# A minibinder against a DUF3168 domain-containing protein

The surface covered by the binder was a β-sheet of a DUF3168 domain-containing protein from Paenibacillaceae, taking in an exposed strand edge, the adjoining sheet face and nearby loops. All structures and binding outcomes described here were computed, not measured.

Target sequence: MITDVKAILHAALLGNQALVSLLGGTEIYQLVSPKSETYPRVTYFEVNNRDSFFADDTPIASDIVLQVDIWSKGSTSAIAKEVDRTMKELGYTRTSGADLYEEDTKVYHKALRYRTRIQED

Starting binder sequence: RLYANFSFDDDADADVDDSIDDAIDYLEKPLEMKNAGQGMSLKHVIALFLFYLLEQLYYRAKQ

Predicted complex (target, then binder):
Amino acid sequence: MITDVKAILHAALLGNQALVSLLGGTEIYQLVSPKSETYPRVTYFEVNNRDSFFADDTPIASDIVLQVDIWSKGSTSAIAKEVDRTMKELGYTRTSGADLYEEDTKVYHKALRYRTRIQED
Amino acid sequence: RLYANFSFDDDADADVDDSIDDAIDYLEKPLEMKNAGQGMSLKHVIALFLFYLLEQLYYRAKQ
């Protein structure tokens, strides 16, 4: 049975007290925050979780792709460091990142992509 | 005006060979975020999709 990777991710991010402190609370949400324009915050989403390897037509591993987004009116770097620490502890490898800045809203956005392979039990 | 800078991890040993369903998510999810008022313009959504496409090209060229 495939584990709910989003629930595990959410719990792990909440368990990083340095991250929670930098956010000024538990501003960690799946895809969208319930209150828009709360800064800083972290959101995440999973890209299609597909079985990648089979034994006897039974899946034995899954490729997991996650994007973690950091939204801030200021620097994102300290928050990104703590996100990266948590993701590494979960066994993810960071493959890429994007730094975006919207002049009209003055919002900094750092998008981080992580990939891992989860063995089926 | 939107400023964007993309980086790709040269040390990552990732098999970045995503399906078309994965590509759709890299457009659809940011669009949903924008429509939910998460501080994104349409240019922002397009930039994230380009980011995905460039990631695919980068890792294919690496292999």

The 63-residue binder began with a strand that paired, backbone to backbone, with the target's edge from Thr95 to Glu103. Its first helix passed over target Leu31, Phe45 and Val47, and its second lay across the sheet near target His109, Arg113 and Arg115. Each step made replacements in the current lead, initially this starting design.

## The paired strand and the helices

Step 1 introduced L2F and E55W, after which the binder was predicted to hold the target far more loosely than the current lead. No reliable pose emerged. Binder Leu2 had rested against target Leu100 and Glu102, while Glu55 had hydrogen-bonded to target Thr95 and Ser96 and formed salt bridges with Arg113 and Arg115. Tryptophan cannot supply that negative charge, a plausible cause, although L2F may have contributed.

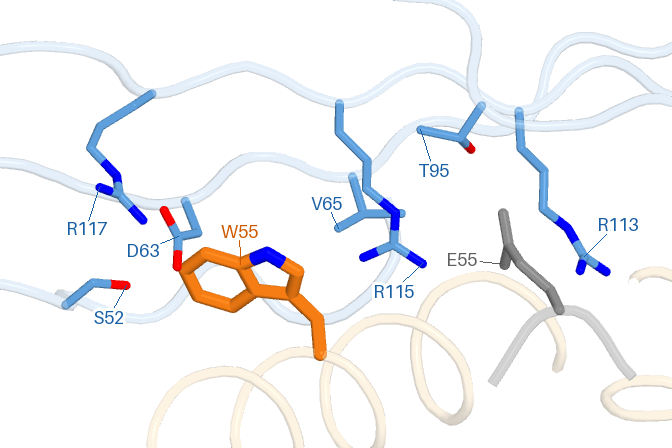
E55W, laid onto the earlier pose near target Thr95, Arg113 and Arg115, with the old side chain gray, the new one orange and target residues blue. Each close-up shows one of several predicted models, with close polar atoms joined by dashes; the text counts only contacts that most of the models share.

With D9Y and D25Y in step 2, predicted binding suffered. Binder Tyr9 kept the backbone pairing with target Thr95 and lay against Arg94 and Ser96, but gave up the aspartate's salt bridge to Arg94. Binder Tyr25 hydrogen-bonded to the backbone of target Glu46 instead of Asn48, and touched Val47 and Asn49. The added aromatic surface apparently did not repay the lost polar contacts, and neither replacement was kept.

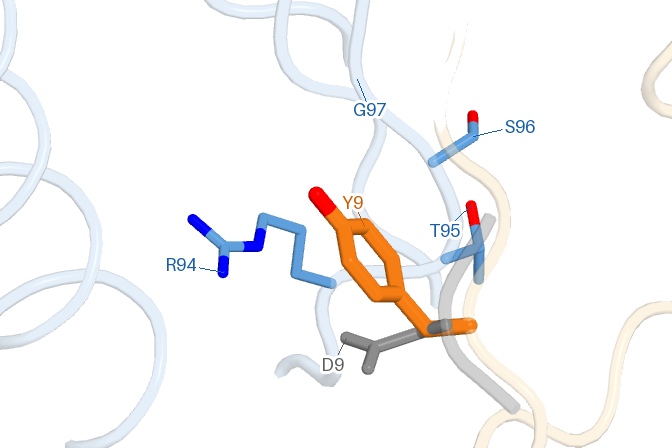
D9Y beside target Arg94, Thr95, Ser96 and Gly97.

In step 3, the binder with M33F and F51V was a much weaker predicted hit than the current lead, and could not be placed with confidence. Binder Met33 had fitted against target Leu31 and Trp71, and Phe51 had covered target Ser96, Gly97, Ala98 and Arg113. A rigid ring might have crowded the first site, or a short valine left the second underfilled.

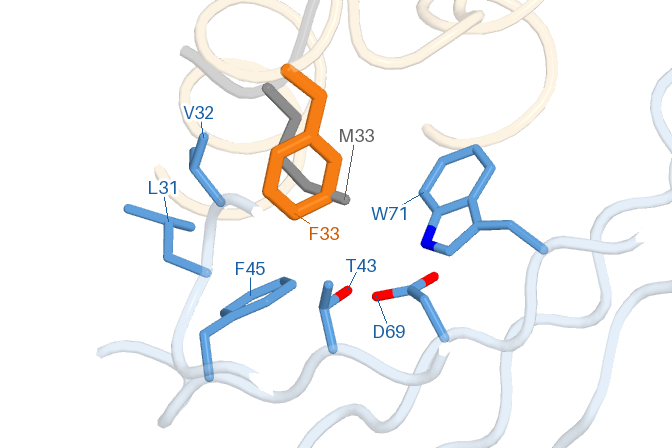
M33F among target Leu31, Val32, Phe45 and Trp71.

## The sheet face around target Gly97

Step 4, F51W alone, probably bound better than the current lead, according to the prediction. In the binder's second helix, Trp51 kept the phenylalanine's contacts, extended to target Gln67, Ala111 and Leu112, and hydrogen-bonded to Ser96. Glycine and alanine leave space on a sheet face, which the larger indole presumably filled while also offering a polar NH. Despite lost hydrogen bonds from binder Ser7 and Leu48, this design became the current lead.

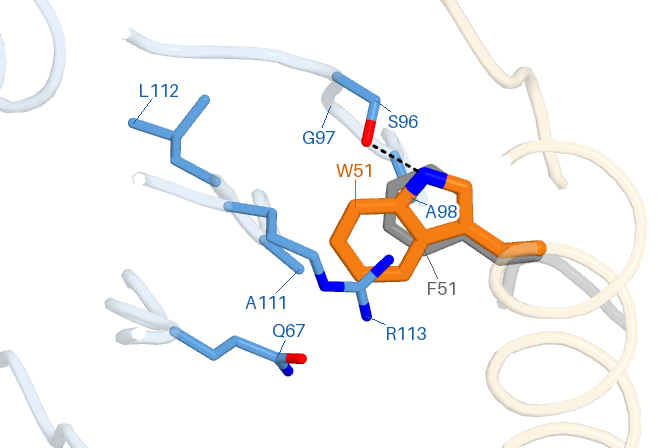
F51W with target Gln67, Ser96, Gly97, Ala98, Ala111, Leu112 and Arg113.

Step 5, W51N, was expected to weaken binding severely, and gave no dependable complex. Asparagine can donate a hydrogen bond but cannot span the target from Gln67 to Ala98, suggesting that broad nonpolar coverage was the tryptophan's main contribution. Trp51 stayed.

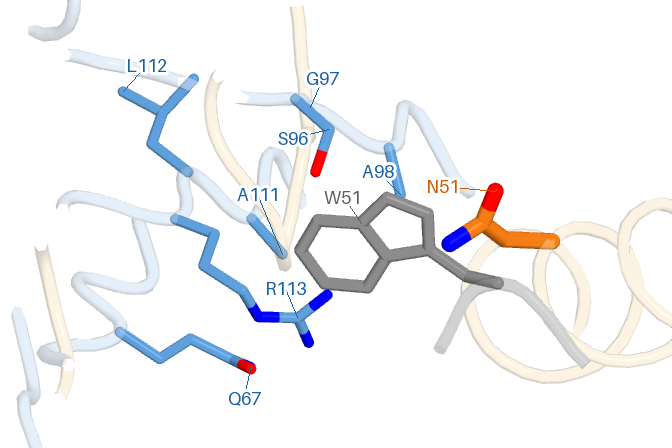
W51N, laid onto the earlier pose, near target Gln67, Gly97, Ala98 and Ala111.

## The strand edge and the surrounding contacts

After L2I and F8L in step 6, the modelled binder held on about as tightly as the current lead. In the binder's strand, Ile2 kept target Glu102 but lost Leu100, and Leu8 only grazed target Thr95 and Ser96, where phenylalanine had sat against Ser96. New contacts from binder Ala14 and Tyr26 may have compensated. These hydrophobic replacements were tolerated but not adopted.

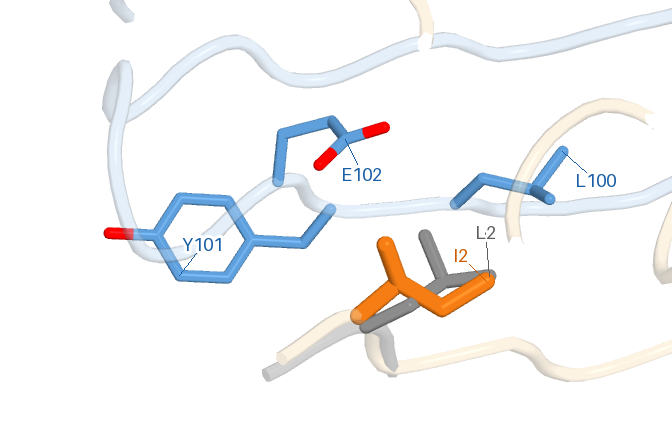
L2I beside target Leu100, Tyr101 and Glu102.

Step 7 combined D9Y with Y26E, and computed binding declined. Binder Tyr9 again lay along target Arg94 to Ser96, though this time the current lead had no Arg94 salt bridge to lose. Binder Glu26 formed a salt bridge with target Arg113, but surrendered the tyrosine's packing against Val47 and Arg113 and its hydrogen bond to Arg115. The charge pair may have been a poor trade for the ring, yet D9Y had now appeared in both this setback and step 2.

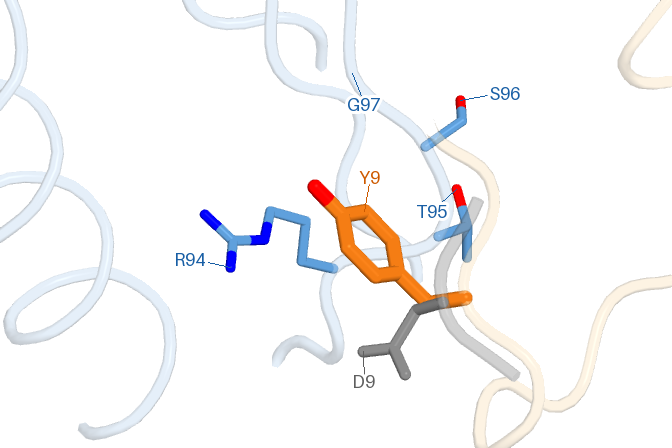
D9Y against target Arg94, Thr95 and Ser96.

The step 8 binder, with R1V and W51M, was a weaker predicted hit than the current lead. Binder Val1 preserved the backbone pairing with target Glu103 but lost the arginine's packing there. Binder Met51 reached only target Gly97, Ala98 and Arg113, and binder Ser41 lost its hydrogen bonds to Glu102. The result was consistent with position 51 needing a broad ring, though R1V was not tested separately.

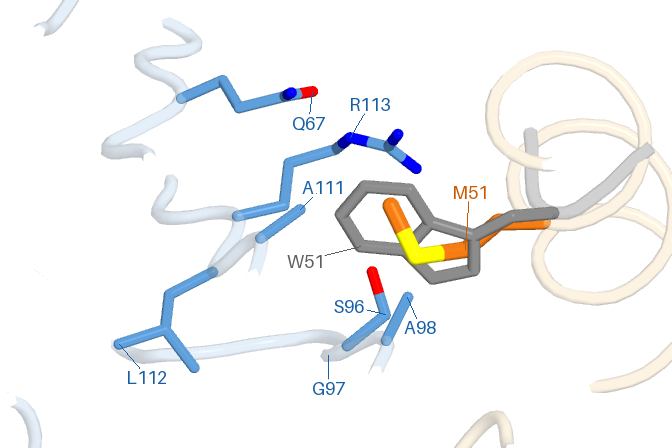
W51M with target Gln67, Ser96, Gly97, Ala98, Ala111 and Arg113.

Relative to the current lead, step 9, with S19T and M40Y, probably bound worse in the model. Both sat in binder loops. Thr19 lost the serine's hydrogen bond to target Arg50, while Tyr40 kept target Trp71 and added His109. Nearby, hydrogen bonds from binder Gln38 to target Arg41 and from Ser41 to Glu102 disappeared, so the bulkier ring may have disturbed its own loop.

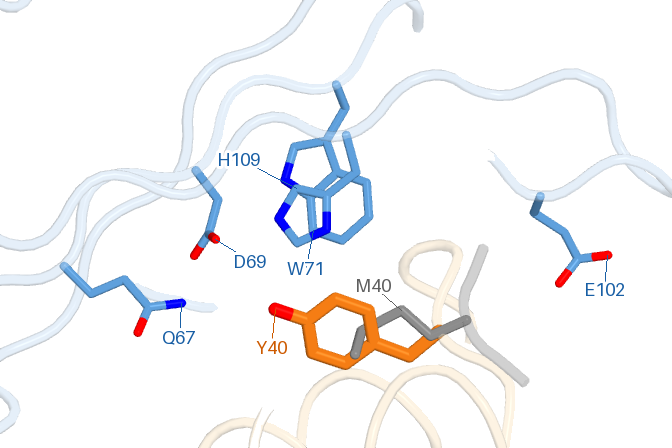
M40Y near target Trp71, Glu102 and His109.

Step 10, F8Q alone, was expected to weaken binding greatly. Binder Gln8 left target Ser96 and merely brushed Thr95. Farther along the strand, binder Arg1 lost its backbone pairing with target Glu103, and Leu2 lost Leu100 and Glu102. Since leucine had been tolerated at position 8, a hydrophobic side chain there probably helped seat the whole strand.

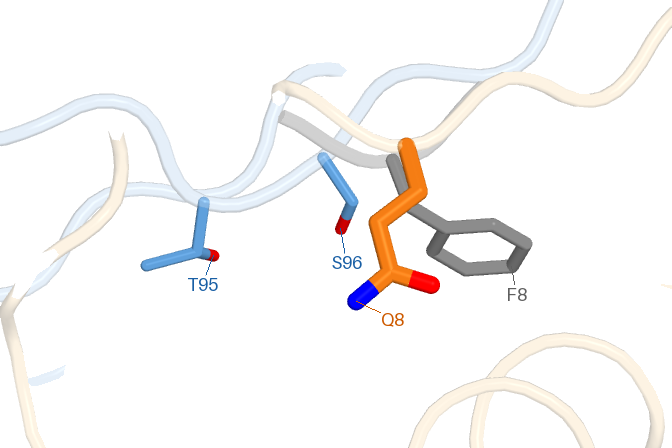
F8Q beside target Thr95 and Ser96.

## The helices and loops

After E55N and Y59Q in step 11, the binder was predicted to hold on more loosely than the current lead. Short, neutral Asn55 lost the salt bridges to target Arg113 and Arg115 and the hydrogen bonds to Thr95 and Ser96. Binder Gln59 no longer engaged target Thr95, which tyrosine had both covered and hydrogen-bonded. Either loss could have loosened this end of the second helix.

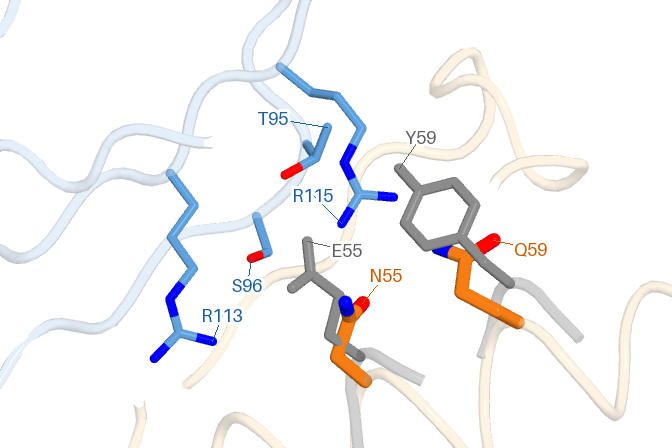
E55N and Y59Q near target Thr95, Ser96, Arg113 and Arg115.

With F8W and K29E in step 12, predicted binding suffered badly. The replaced residues kept their partners: binder Trp8 met target Ser96, and Glu29 met target Leu31 and Phase-neighbouring Phe45. Binder Ser41 and His44 lost contacts with target Glu102, but the contacts did not readily explain so large a drop. An oversized ring, or a new negative charge near target Glu46, remained possible causes.

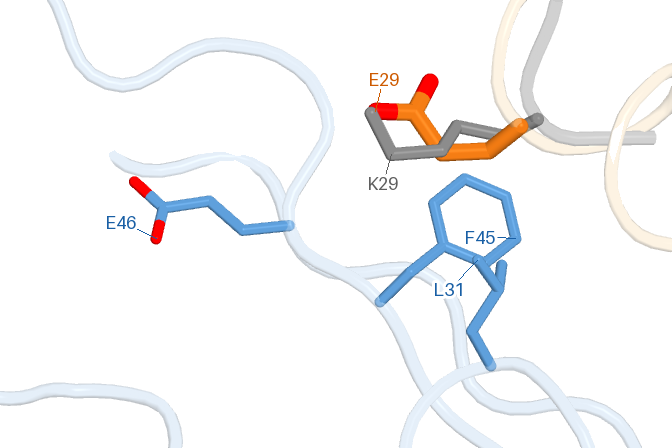
K29E near target Leu31, Phe45 and Glu46.

In step 13, the binder with E32V and S41Y was a far weaker computed hit than the current lead, with no trustworthy placement on the target. Binder Glu32 had leaned on target Leu31, and Ser41 had hydrogen-bonded to target Glu102 through both backbone and side chain. Tyrosine may have been too large for that close approach, while valine, which is less suited to helices, may also have been costly.

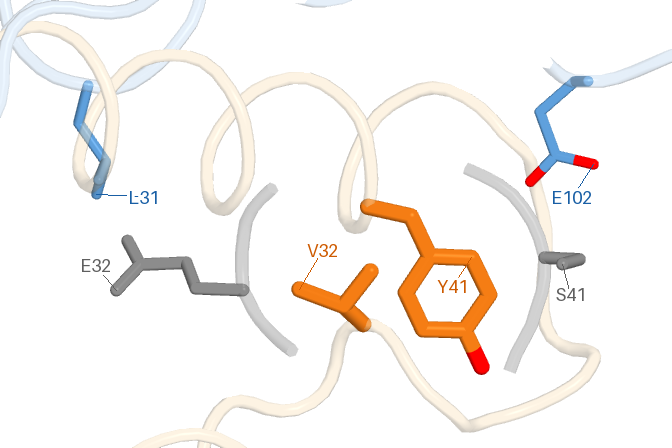
S41Y and E32V, laid onto the earlier pose, with target Leu31 and Glu102.

Step 14, L48M, probably bound the same as the current lead, by prediction. Binder Met48 retained target His109 but lost the leucine's contact with Leu100. A flexible side chain of similar size seemed sufficient in this part of the second helix, and Leu48 was retained.

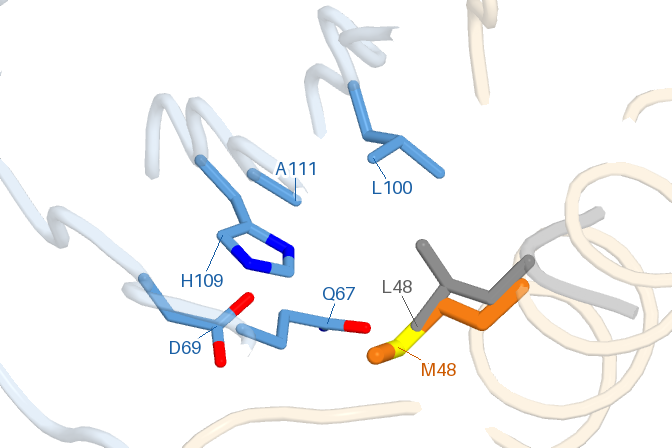
L48M near target Leu100, His109 and Ala111.

Step 15, A14V with N35K, was expected to improve binding. In a binder loop, Val14 settled against target Thr95 and Arg115, which alanine had scarcely reached. Position 35 had no consistent target contact before or after. Binder Tyr26 also gained target Phe45 and hydrogen bonds to Gln67 and Arg113, while Gln38 lost one to Ser33. Valine's extra nonpolar bulk was the most direct explanation, though it was not isolated. Both replacements entered the current lead.

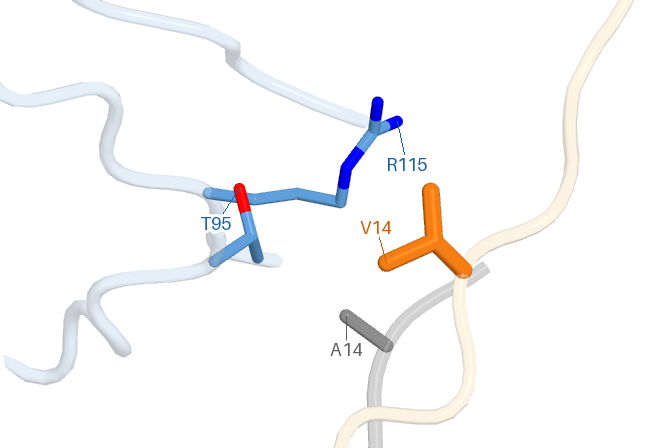
A14V beside target Thr95 and Arg115.

After D21E and K43P in step 16, the binder was predicted to hold the target more tightly than the current lead. Neither helical position made lasting target contact before or after, and binder Gln38 regained its hydrogen bond to target Ser33. The contacts explained little. Glutamate favors helices more than aspartate does, and proline can suit a helix's first turn, so the binder's own fold may have benefited. Both were kept.

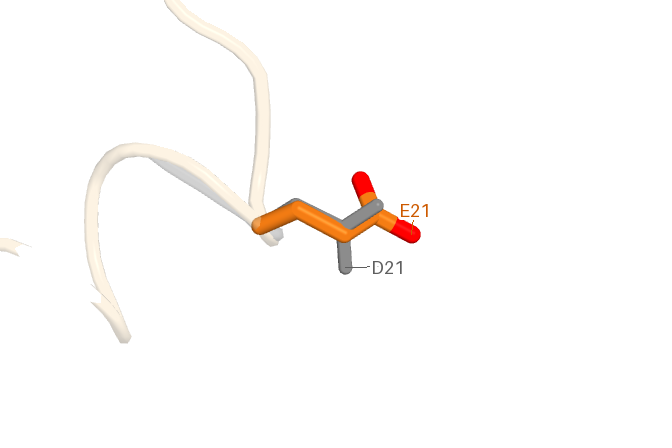
D21E, with no target residue close enough to be drawn.

## What the target wants from a binder

The best design came from step 16 and carried A14V, D21E, N35K, K43P and F51W. It was predicted to bind far better than the starting design, with a confidently modelled interface.

Final binder sequence: RLYANFSFDDDADVDVDDSIEDAIDYLEKPLEMKKAGQGMSLPHVIALFLWYLLEQLYYRAKQ

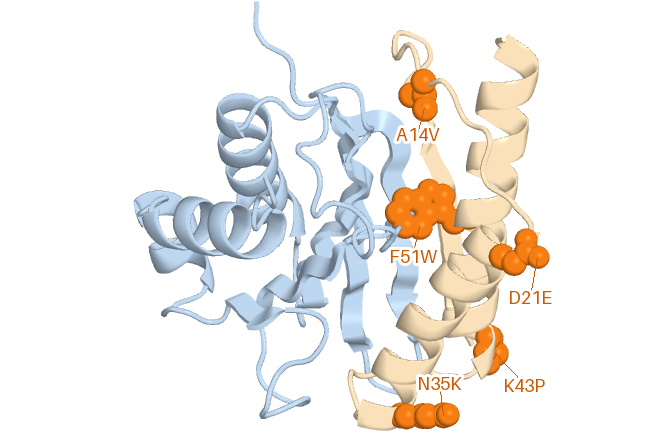
The final complex, with the target pale blue, the binder pale orange and side chains that differ from the start as orange spheres.

The predictions favored a binder strand paired along target Thr95 to Glu103, with a moderately sized hydrophobic residue, phenylalanine or leucine, at binder position 8. Their clearest preference was a large aromatic at binder position 51, with tryptophan the best of those tried, over target Gly97, Ala98 and Ala111. Leucine or methionine served at binder position 48.

Evidence from paired replacements was less certain. It favored binder Glu55 facing target Arg113 and Arg115, Tyr59 and Val14 against target Thr95, Tyr26 over target Phe45 and Val47, and a small hydrogen-bonding Ser41 beside target Glu102. Binder Glu21, Lys35 and Pro43 accompanied predicted gains without steady contacts of their own.

The predictions argued against small or polar side chains at binder position 51 and glutamine at position 8. More tentatively, they disfavored removing the charge at 55, reversing it at 29, or adding aromatic bulk at 9, 33, 40 and 41.